A nanobody against an iron-sulfur cluster assembly accessory protein

The surface covered by this nanobody was made up of strands, the loops beside them and part of a helix, with hydrophobic side chains lying among charged ones. It belongs to an iron-sulfur cluster assembly accessory protein from a Chloroflexota bacterium. All structures and binding effects described here were inferred by computation, and none was observed experimentally.

Target sequence: MPLIFTERARAALKRLLDETEHEPGQVIRMRSDVHGHYHLVLGARQEDDQAVEHEGEVVLVIKASVGAHLAEHLRGAELDILETAEGPVLDVPKVQEGR

Starting nanobody: QVQLQESGGGLVQAGGSLRLSCTYSGQISLLSVLGWFRQAPGKERETVATIWAVGGSTQYADAVKGRFTISRDNAKDTVYLEMNSLKPEDTAVYYCASITYYSRDGYTTNWGQGTQVTVSS

The predicted pose of the binder on its target:
Amino acid sequence: MPLIFTERARAALKRLLDETEHEPGQVIRMRSDVHGHYHLVLGARQEDDQAVEHEGEVVLVIKASVGAHLAEHLRGAELDILETAEGPVLDVPKVQEGR
Amino acid sequence: QVQLQESGGGLVQAGGSLRLSCTYSGQISLLSVLGWFRQAPGKERETVATIWAVGGSTQYADAVKGRFTISRDNAKDTVYLEMNSLKPEDTAVYYCASITYYSRDGYTTNWGQGTQVTVSS
Repeated sequence: MPLIFTERARAALKRLLDETEHEPGQVIRMRSDVHGHYHLVLGARQEDDQAVEHEGEVVLVIKASVGAHLAEHLRGAELDILETAEGPVLDVPKVQEGR
Repeated sequence: QVQLQESGGGLVQAGGSLRLSCTYSGQISLLSVLGWFRQAPGKERETVATIWAVGGSTQYADAVKGRFTISRDNAKDTVYLEMNSLKPEDTAVYYCASITYYSRDGYTTNWGQGTQVTVSS
């Protein structure tokens, strides 16, 4: 199951990429950490990645297995990026340990 | 995991200036806020200034507006706090931190070790 971003989120990813100094071939790479939290960093596309596009340009990559896991967590809902007073954030429900 | 190291603290007379530096290592999440915080003896740690990791949007505490400037040098992986017109009430340990939001309601904070700023009257 591919991870799907809202149109607003794809546009936000494009803005983030454009506003970040990066080497040619780098895009936003979504990673999960050991606690299951998702982060956006710069990185190159890897062979087993899902690519996310905005207006024909790859703006984000994620290892396909990680993307599928997140898509299942979202129950197939689109992932949004919310603008907040503290900056943009991923609209992922908080993981509740022990509950 | 981001590691942060402050430098540039010291003793300065009221009306003087200092520039604090915070060098960070590790890959900063693009959804992070970097900032300077301070804690005076017997007081809670408070926000001084923040800057978005991307886009450079800044926020300042009211007590420092017009006197302090936060900035970034991405080539050096460094965040600065330029402090001008210093007052004795600015005396505190100053901490650099990164705040990384991983969900709507969840974040983690990585703190530096702190640098002392002392402003004599």

Residues are numbered sequentially along each chain, without an antibody numbering scheme. All mutations were in the binder, and each design was compared with the baseline, meaning the best design up to that point.

Within the binder, the L30Y mutation decreased predicted affinity for the target. In CDR1, Leu30 had packed against the target's Ile28, Leu40 and Val41 and made a backbone-to-backbone hydrogen bond with Leu40. With tyrosine, no reliable binding pose emerged. A larger ring with a polar tip may have been a poor match for this aliphatic patch.

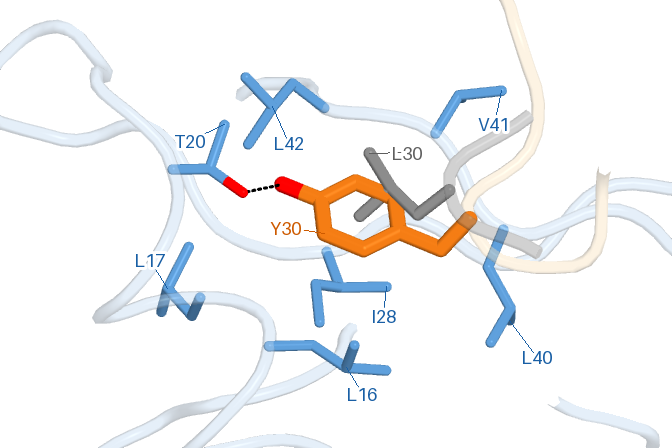
L30Y is shown near the target's Ile28, Leu40 and Val41, with the old side chain in gray, the new one in orange and target residues in blue. Here and below, any dashes link polar atoms that lie close in one sampled model; the discussion ignores those that don't recur across predictions.

With S29N present, the binder's hold on the target was predicted to tighten. Ser29 in CDR1 had hydrogen-bonded to the backbone of the target's Leu40. Asparagine kept that bond and also packed against His39, suggesting that a slightly longer polar side chain could do both jobs. Elsewhere, the binder's Trp52 gained contact with Glu83, while its Leu31 lost Val89 and its Arg104 lost a backbone bond to Leu90. S29N entered the baseline.

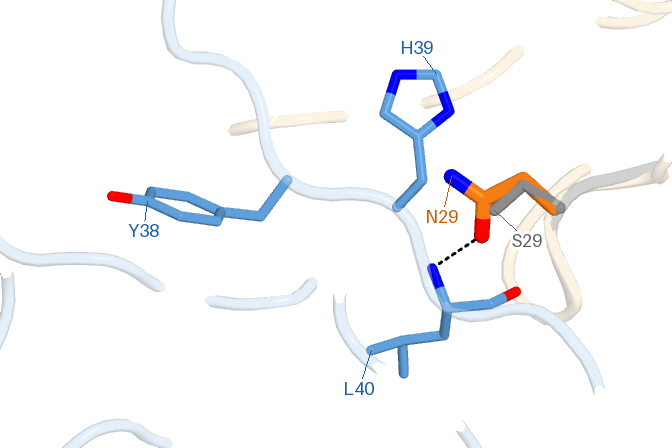
S29N is shown beside the target's Tyr38, His39 and Leu40.

The binder was next changed by L30I, and a large impairment of binding was predicted. In the new baseline, Leu30 lay against the target's Leu16, Leu40, Val41 and Leu42, still bonded to the Leu40 backbone. The isoleucine design could not be placed with confidence. Because the two side chains are isomers, shape probably mattered here beyond hydrophobicity alone.

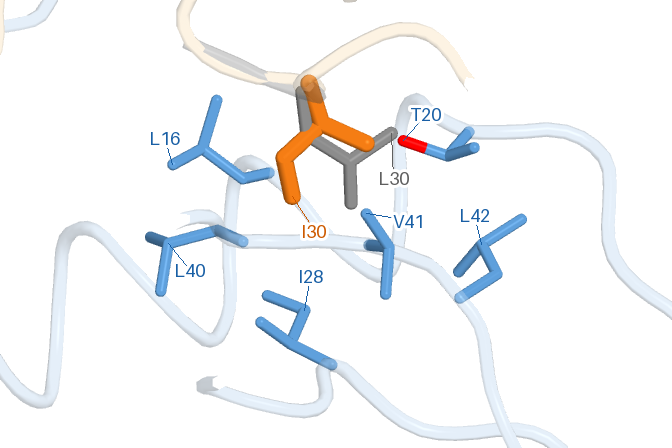
L30I is shown among the target's Leu16, Leu40, Val41 and Leu42.

The binder with N29F was expected to bind far less avidly than the baseline. Asn29 had combined packing on the target's His39 with a hydrogen bond to the Leu40 backbone, whereas phenylalanine yielded no dependable pose. Its ring cannot make the side-chain hydrogen bonds available to serine and asparagine, and its bulk may have added to the problem.

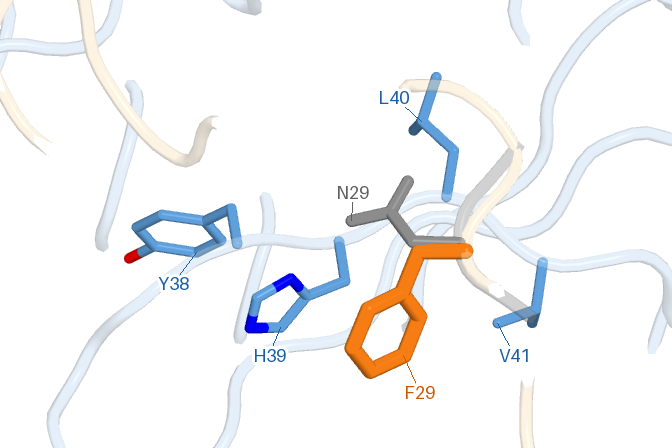
N29F is shown near the target's His39, Leu40 and Val41.

By prediction, Y102P made binding much weaker. Tyr102 in CDR3 had rested against the target's His37, and with proline the complex had no well-defined arrangement. Proline removes the aromatic ring and restricts the backbone, either of which could have unsettled this part of the loop.

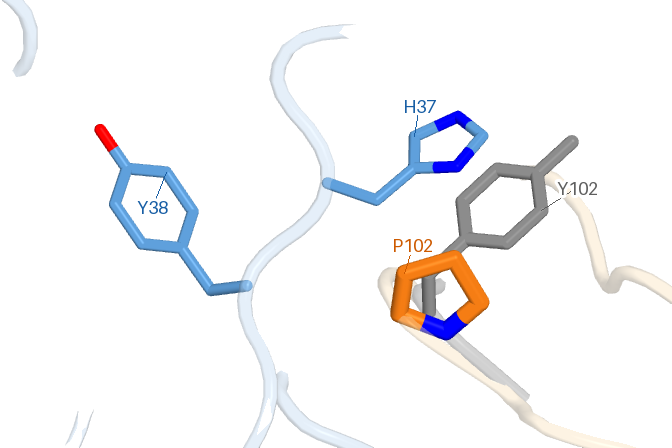
Y102P is shown beside the target's His37 and Tyr38.

When Y101D+S103F was introduced into the baseline, predicted binding declined steeply. In CDR3, Tyr101 had packed on the target's Glu86 and Val89, while Ser103 only grazed Val89 and Leu90. No trustworthy pose was found for the pair. Aspartate may have been repelled by Glu86, or phenylalanine may have crowded the strand, but their effects could not be separated.

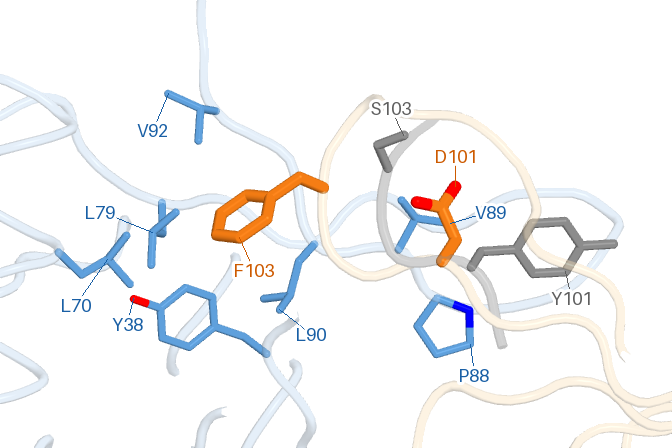
Y101D+S103F is shown with target residues including Tyr38, Pro88, Val89 and Leu90.

The V33R+S103P mutations greatly increased the binder's computed affinity. Val33 in CDR1 had been at the edge of contact with the target's Glu86, Gly87 and Pro88; arginine packed on Glu86 and hydrogen-bonded to its backbone. Proline at 103 replaced serine's faint contacts with packing on Val89 and Asp91.

Elsewhere in the binder, Tyr102 gained a hydrogen bond to the target's Tyr38 backbone, Asp105 gained one to His37, and Arg104 reached Lys94. Trp52 lost Glu83, and Gln59 lost its bond to the Ala85 backbone. Arginine plausibly suited the acidic loop, and proline may have steadied CDR3, but neither was tested alone. Both joined the baseline.

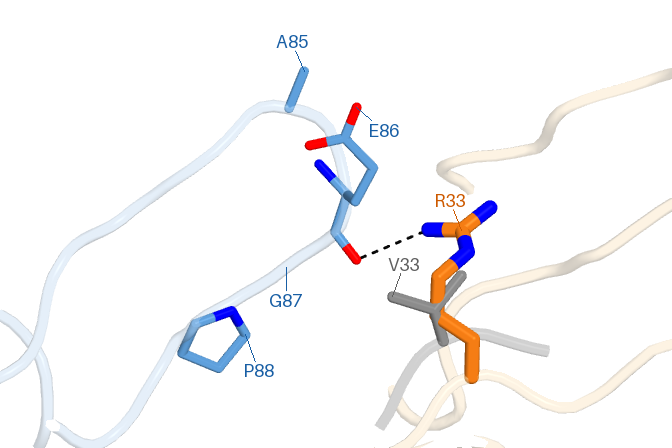
V33R is shown beside the target's Ala85, Glu86, Gly87 and Pro88.

With Y102R+R104K in place, the binder's hold was expected to loosen considerably. Arginine at 102 still packed on the target's His37 but lacked tyrosine's bond to the Tyr38 backbone. Lysine at 104 retained contact with Lys94 but lost arginine's packing on Pro93 and bond to the Val92 backbone. The binder's Asp105 also lost its bond to His37. Added packing by its Leu30 and Leu31 apparently did not make up for these polar contacts.

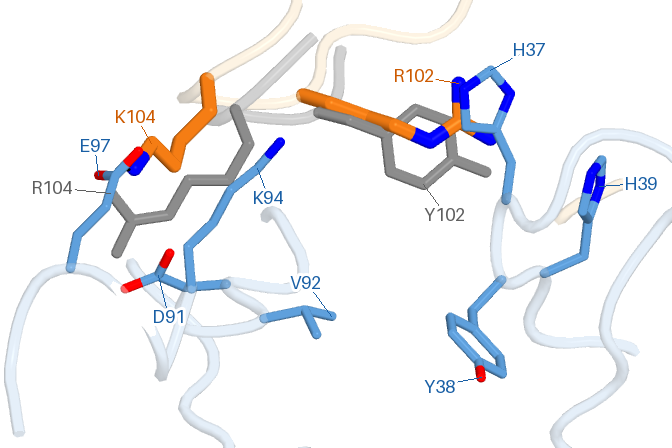
Y102R+R104K is shown with target residues including His37, Tyr38, Val92 and Lys94.

The binder was changed by Y102H+R104E, and the modelled result was impaired binding. Histidine likewise kept the target's His37 and lost the Tyr38 bond. Glutamate gave up Val92, Pro93 and Lys94 and merely brushed His37, while the binder's Leu31 picked up Val89. A negative charge near the target's Asp91 may have been unfavorable, although the lysine design had fared worse, so charge alone did not explain these paired results.

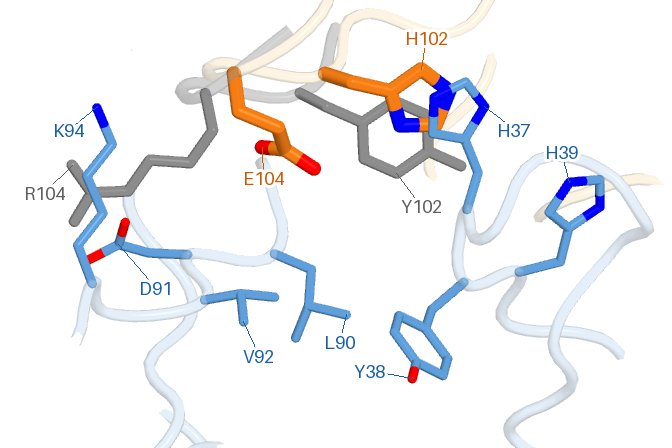
Y102H+R104E is shown with target residues including His37, Tyr38, Asp91 and Lys94.

A binder carrying L30N+P103A was predicted to bind far less avidly than the baseline. The pose shifted. Asn30 packed on the target's Leu42 and bonded to its backbone, abandoning leucine's contacts with Leu16, Leu40 and Val41. Ala103 left Val89 and Asp91 for Met30, Tyr38 and Leu90, with backbone bonds to Tyr38 and Val92. The binder's Asn29 and Leu31 found new partners, but Asn29 lost His39 and Gln27 lost Val41 and Leu42. Losing a hydrophobic anchor, a loop constraint or both could have caused the shift.

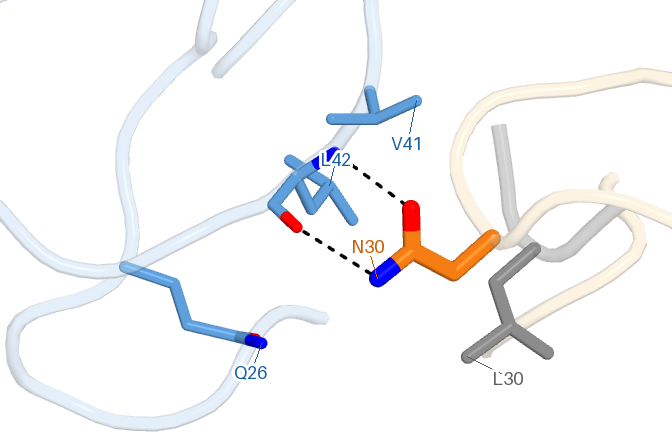
L30N is shown near the target's Gln26, Val41 and Leu42, with the old binder laid onto the new pose.

According to the prediction, L30Y+D105E made binding much weaker. This time Tyr30 had a defined position, keeping the target's Leu16 and Leu40, including the backbone bond, and trading Val41 for Thr20 and Leu42. Glu105 in CDR3 bonded to His37 as aspartate had. These contacts did not explain so large a loss. The earlier L30Y result made tyrosine a suspect without clearing glutamate.

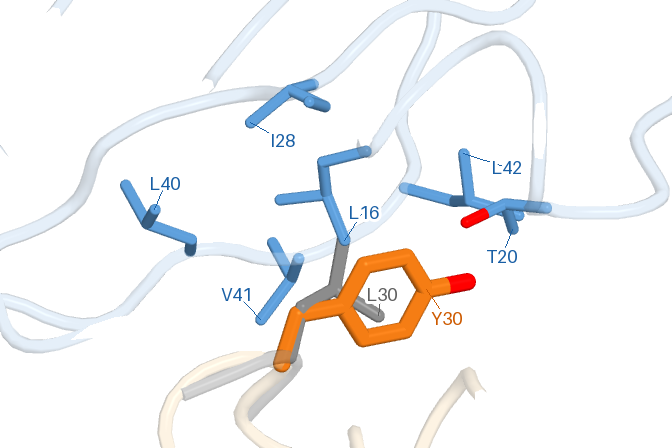
L30Y is shown among the target's Leu16, Thr20, Leu40, Val41 and Leu42.

When T108V was introduced, predicted binding improved. Thr108 in CDR3 had scarcely reached the target's His37, whereas valine packed against it. Swapping a hydroxyl for a methyl group preserved the branched shape and probably offered a better nonpolar surface to the histidine ring. T108V was carried into the baseline.

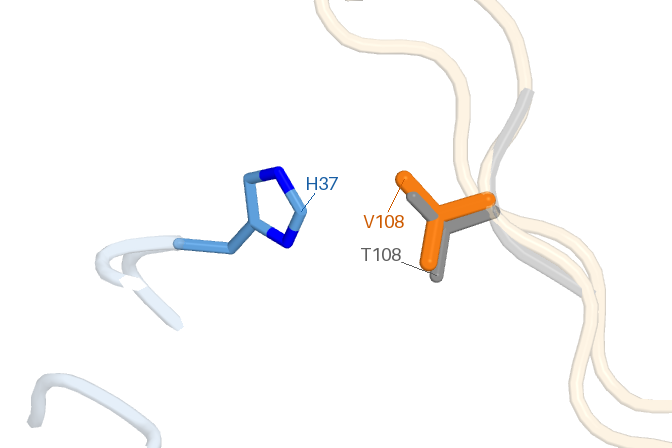
T108V is shown beside the target's His37.

The D105G mutation sharply decreased the binder's predicted affinity. In this baseline, Asp105 packed on the target's His37 and formed a salt bridge with Lys94; glycine made no lasting contact. The binder's Gln27, Trp52 and Ser57 also lost contacts, while its Leu30, Gln59 and Tyr101 gained some. Removal of the charge pair was a likely cause, perhaps compounded by a more flexible loop.

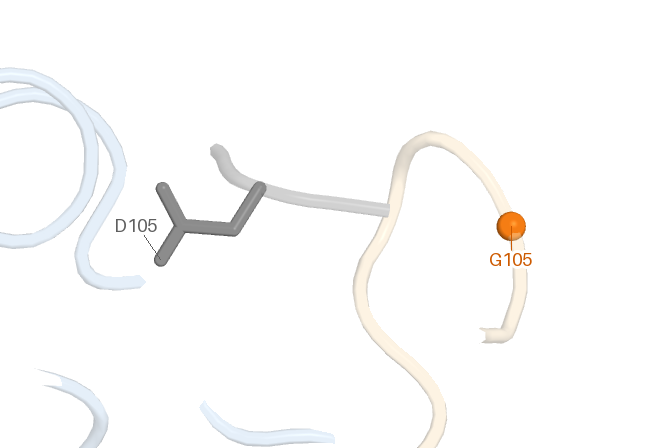
D105G is shown with the old binder laid onto the new pose and no target residue close enough to draw.

With T100S present, the binder's hold was computed to loosen greatly. Neither side chain at this CDR3 position consistently touched the target. Even so, the binder's Tyr101 lost Val89, Tyr102 lost its bond to the Tyr38 backbone, and Val54 lost Thr20. Threonine's extra methyl group may have supported the loop shape that presented its neighbors.

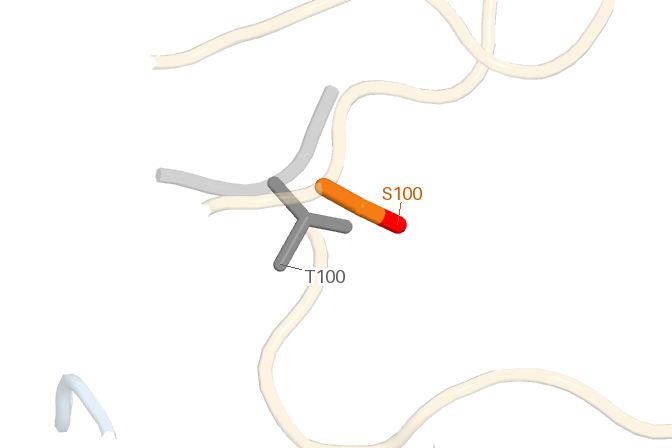
T100S is shown with no target residue close enough to draw.

The binder was changed by Y101I, with impaired binding as the predicted consequence. Tyr101 had packed against the target's Val89, which isoleucine only skimmed. The shorter side chain was hydrophobic but apparently lacked the ring's reach.

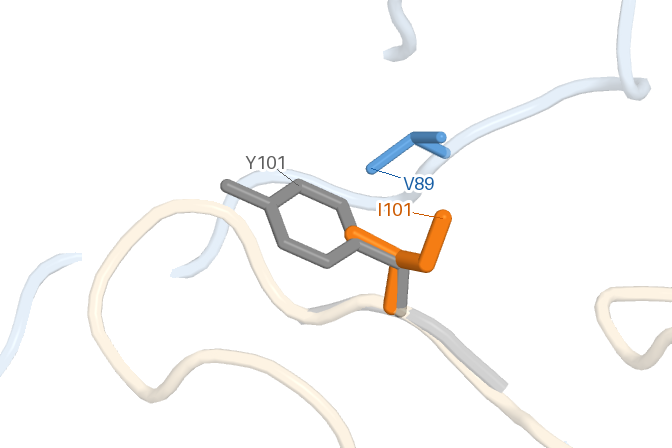
Y101I is shown beside the target's Val89.

The binder with L31F was expected to bind much less avidly than the baseline. Leu31 in CDR1 had packed on the target's Leu40, Pro88 and Leu90. Phenylalanine kept these and added Leu16, Ile81 and Val89, but in CDR2, Trp52 lost Gly87 and Val54 lost Leu16 and Glu19. The bigger ring seemed to enlarge its own footprint at the expense of the neighboring loop.

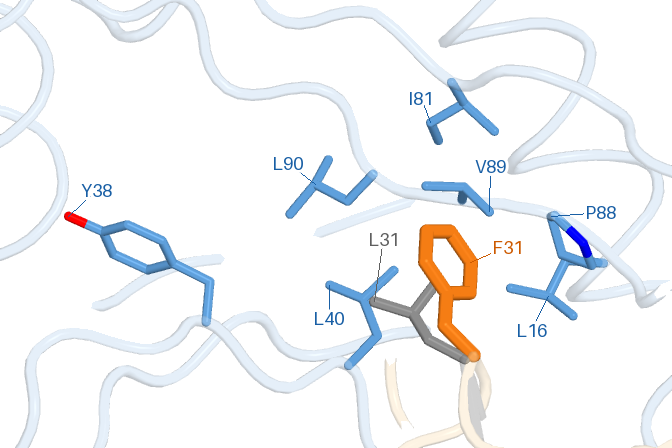
L31F is shown among target residues including Leu16, Leu40, Ile81, Pro88 and Leu90.

In the prediction, D105G+T109D made binding weaker. Glycine again gave up the target's His37 and Lys94, and aspartate at 109, where threonine had made no stable contact, only brushed His39. The binder's Tyr101 gained Glu86 and its Tyr107 gained His37, while Trp52, Ser57 and Gln59 lost contacts along the target's Ala85 to Gly87 loop. The decline was smaller than with D105G alone, suggesting partial compensation by T109D, which was not tested by itself.

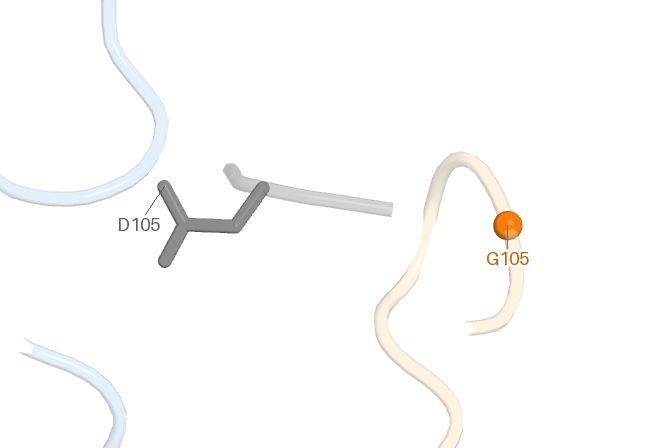
D105G is shown with the old binder laid onto the new pose and no target residue near enough to appear.

The best design overall was S29N+V33R+S103P+T108V. It was predicted to bind far better than the starting nanobody, and its interface was modelled with confidence.

Final nanobody: QVQLQESGGGLVQAGGSLRLSCTYSGQINLLSRLGWFRQAPGKERETVATIWAVGGSTQYADAVKGRFTISRDNAKDTVYLEMNSLKPEDTAVYYCASITYYPRDGYVTNWGQGTQVTVSS

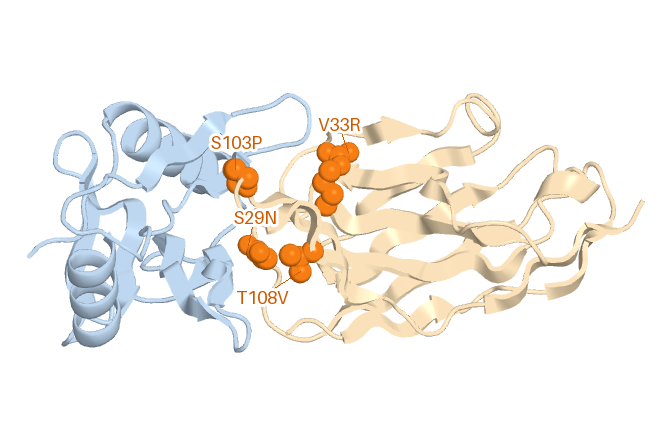
The whole final complex is shown with the target in pale blue, the binder in pale orange and side chains that differ from the start as orange spheres.

For this target, the predictions favored a closely fitted hydrophobic center with polar contacts around it. Leucines at binder positions 30 and 31 covered the target's Leu16, Leu40, Val41, Pro88 and Leu90. Beside them, the small polar Asn29 engaged His39 and the Leu40 backbone. The binder's Trp52 and Val54 covered the helix at Leu16 and Glu19, and its Gln27 contacted Arg31, Val41 and Leu42, though those binder positions were never varied.

Along the target's Glu86 to Asp91 stretch, the predictions favored Arg33 and Pro103 as a pair, with an aromatic Tyr101 reaching Val89. At the target's His37, they favored Tyr102, which also bonded to the Tyr38 backbone, and a small nonpolar Val108. In the best design, Arg104 and Asp105 supplied complementary charges to the target's Asp91 and Lys94, although Arg104 changed partners between models and was only mutated alongside position 102.

The predictions argued against aromatic bulk at binder positions 29 to 31, isoleucine at 30 or 101, proline at 102 and removal of the Asp105 side chain. They also favored keeping Thr100, which appeared to matter without steadily touching the target.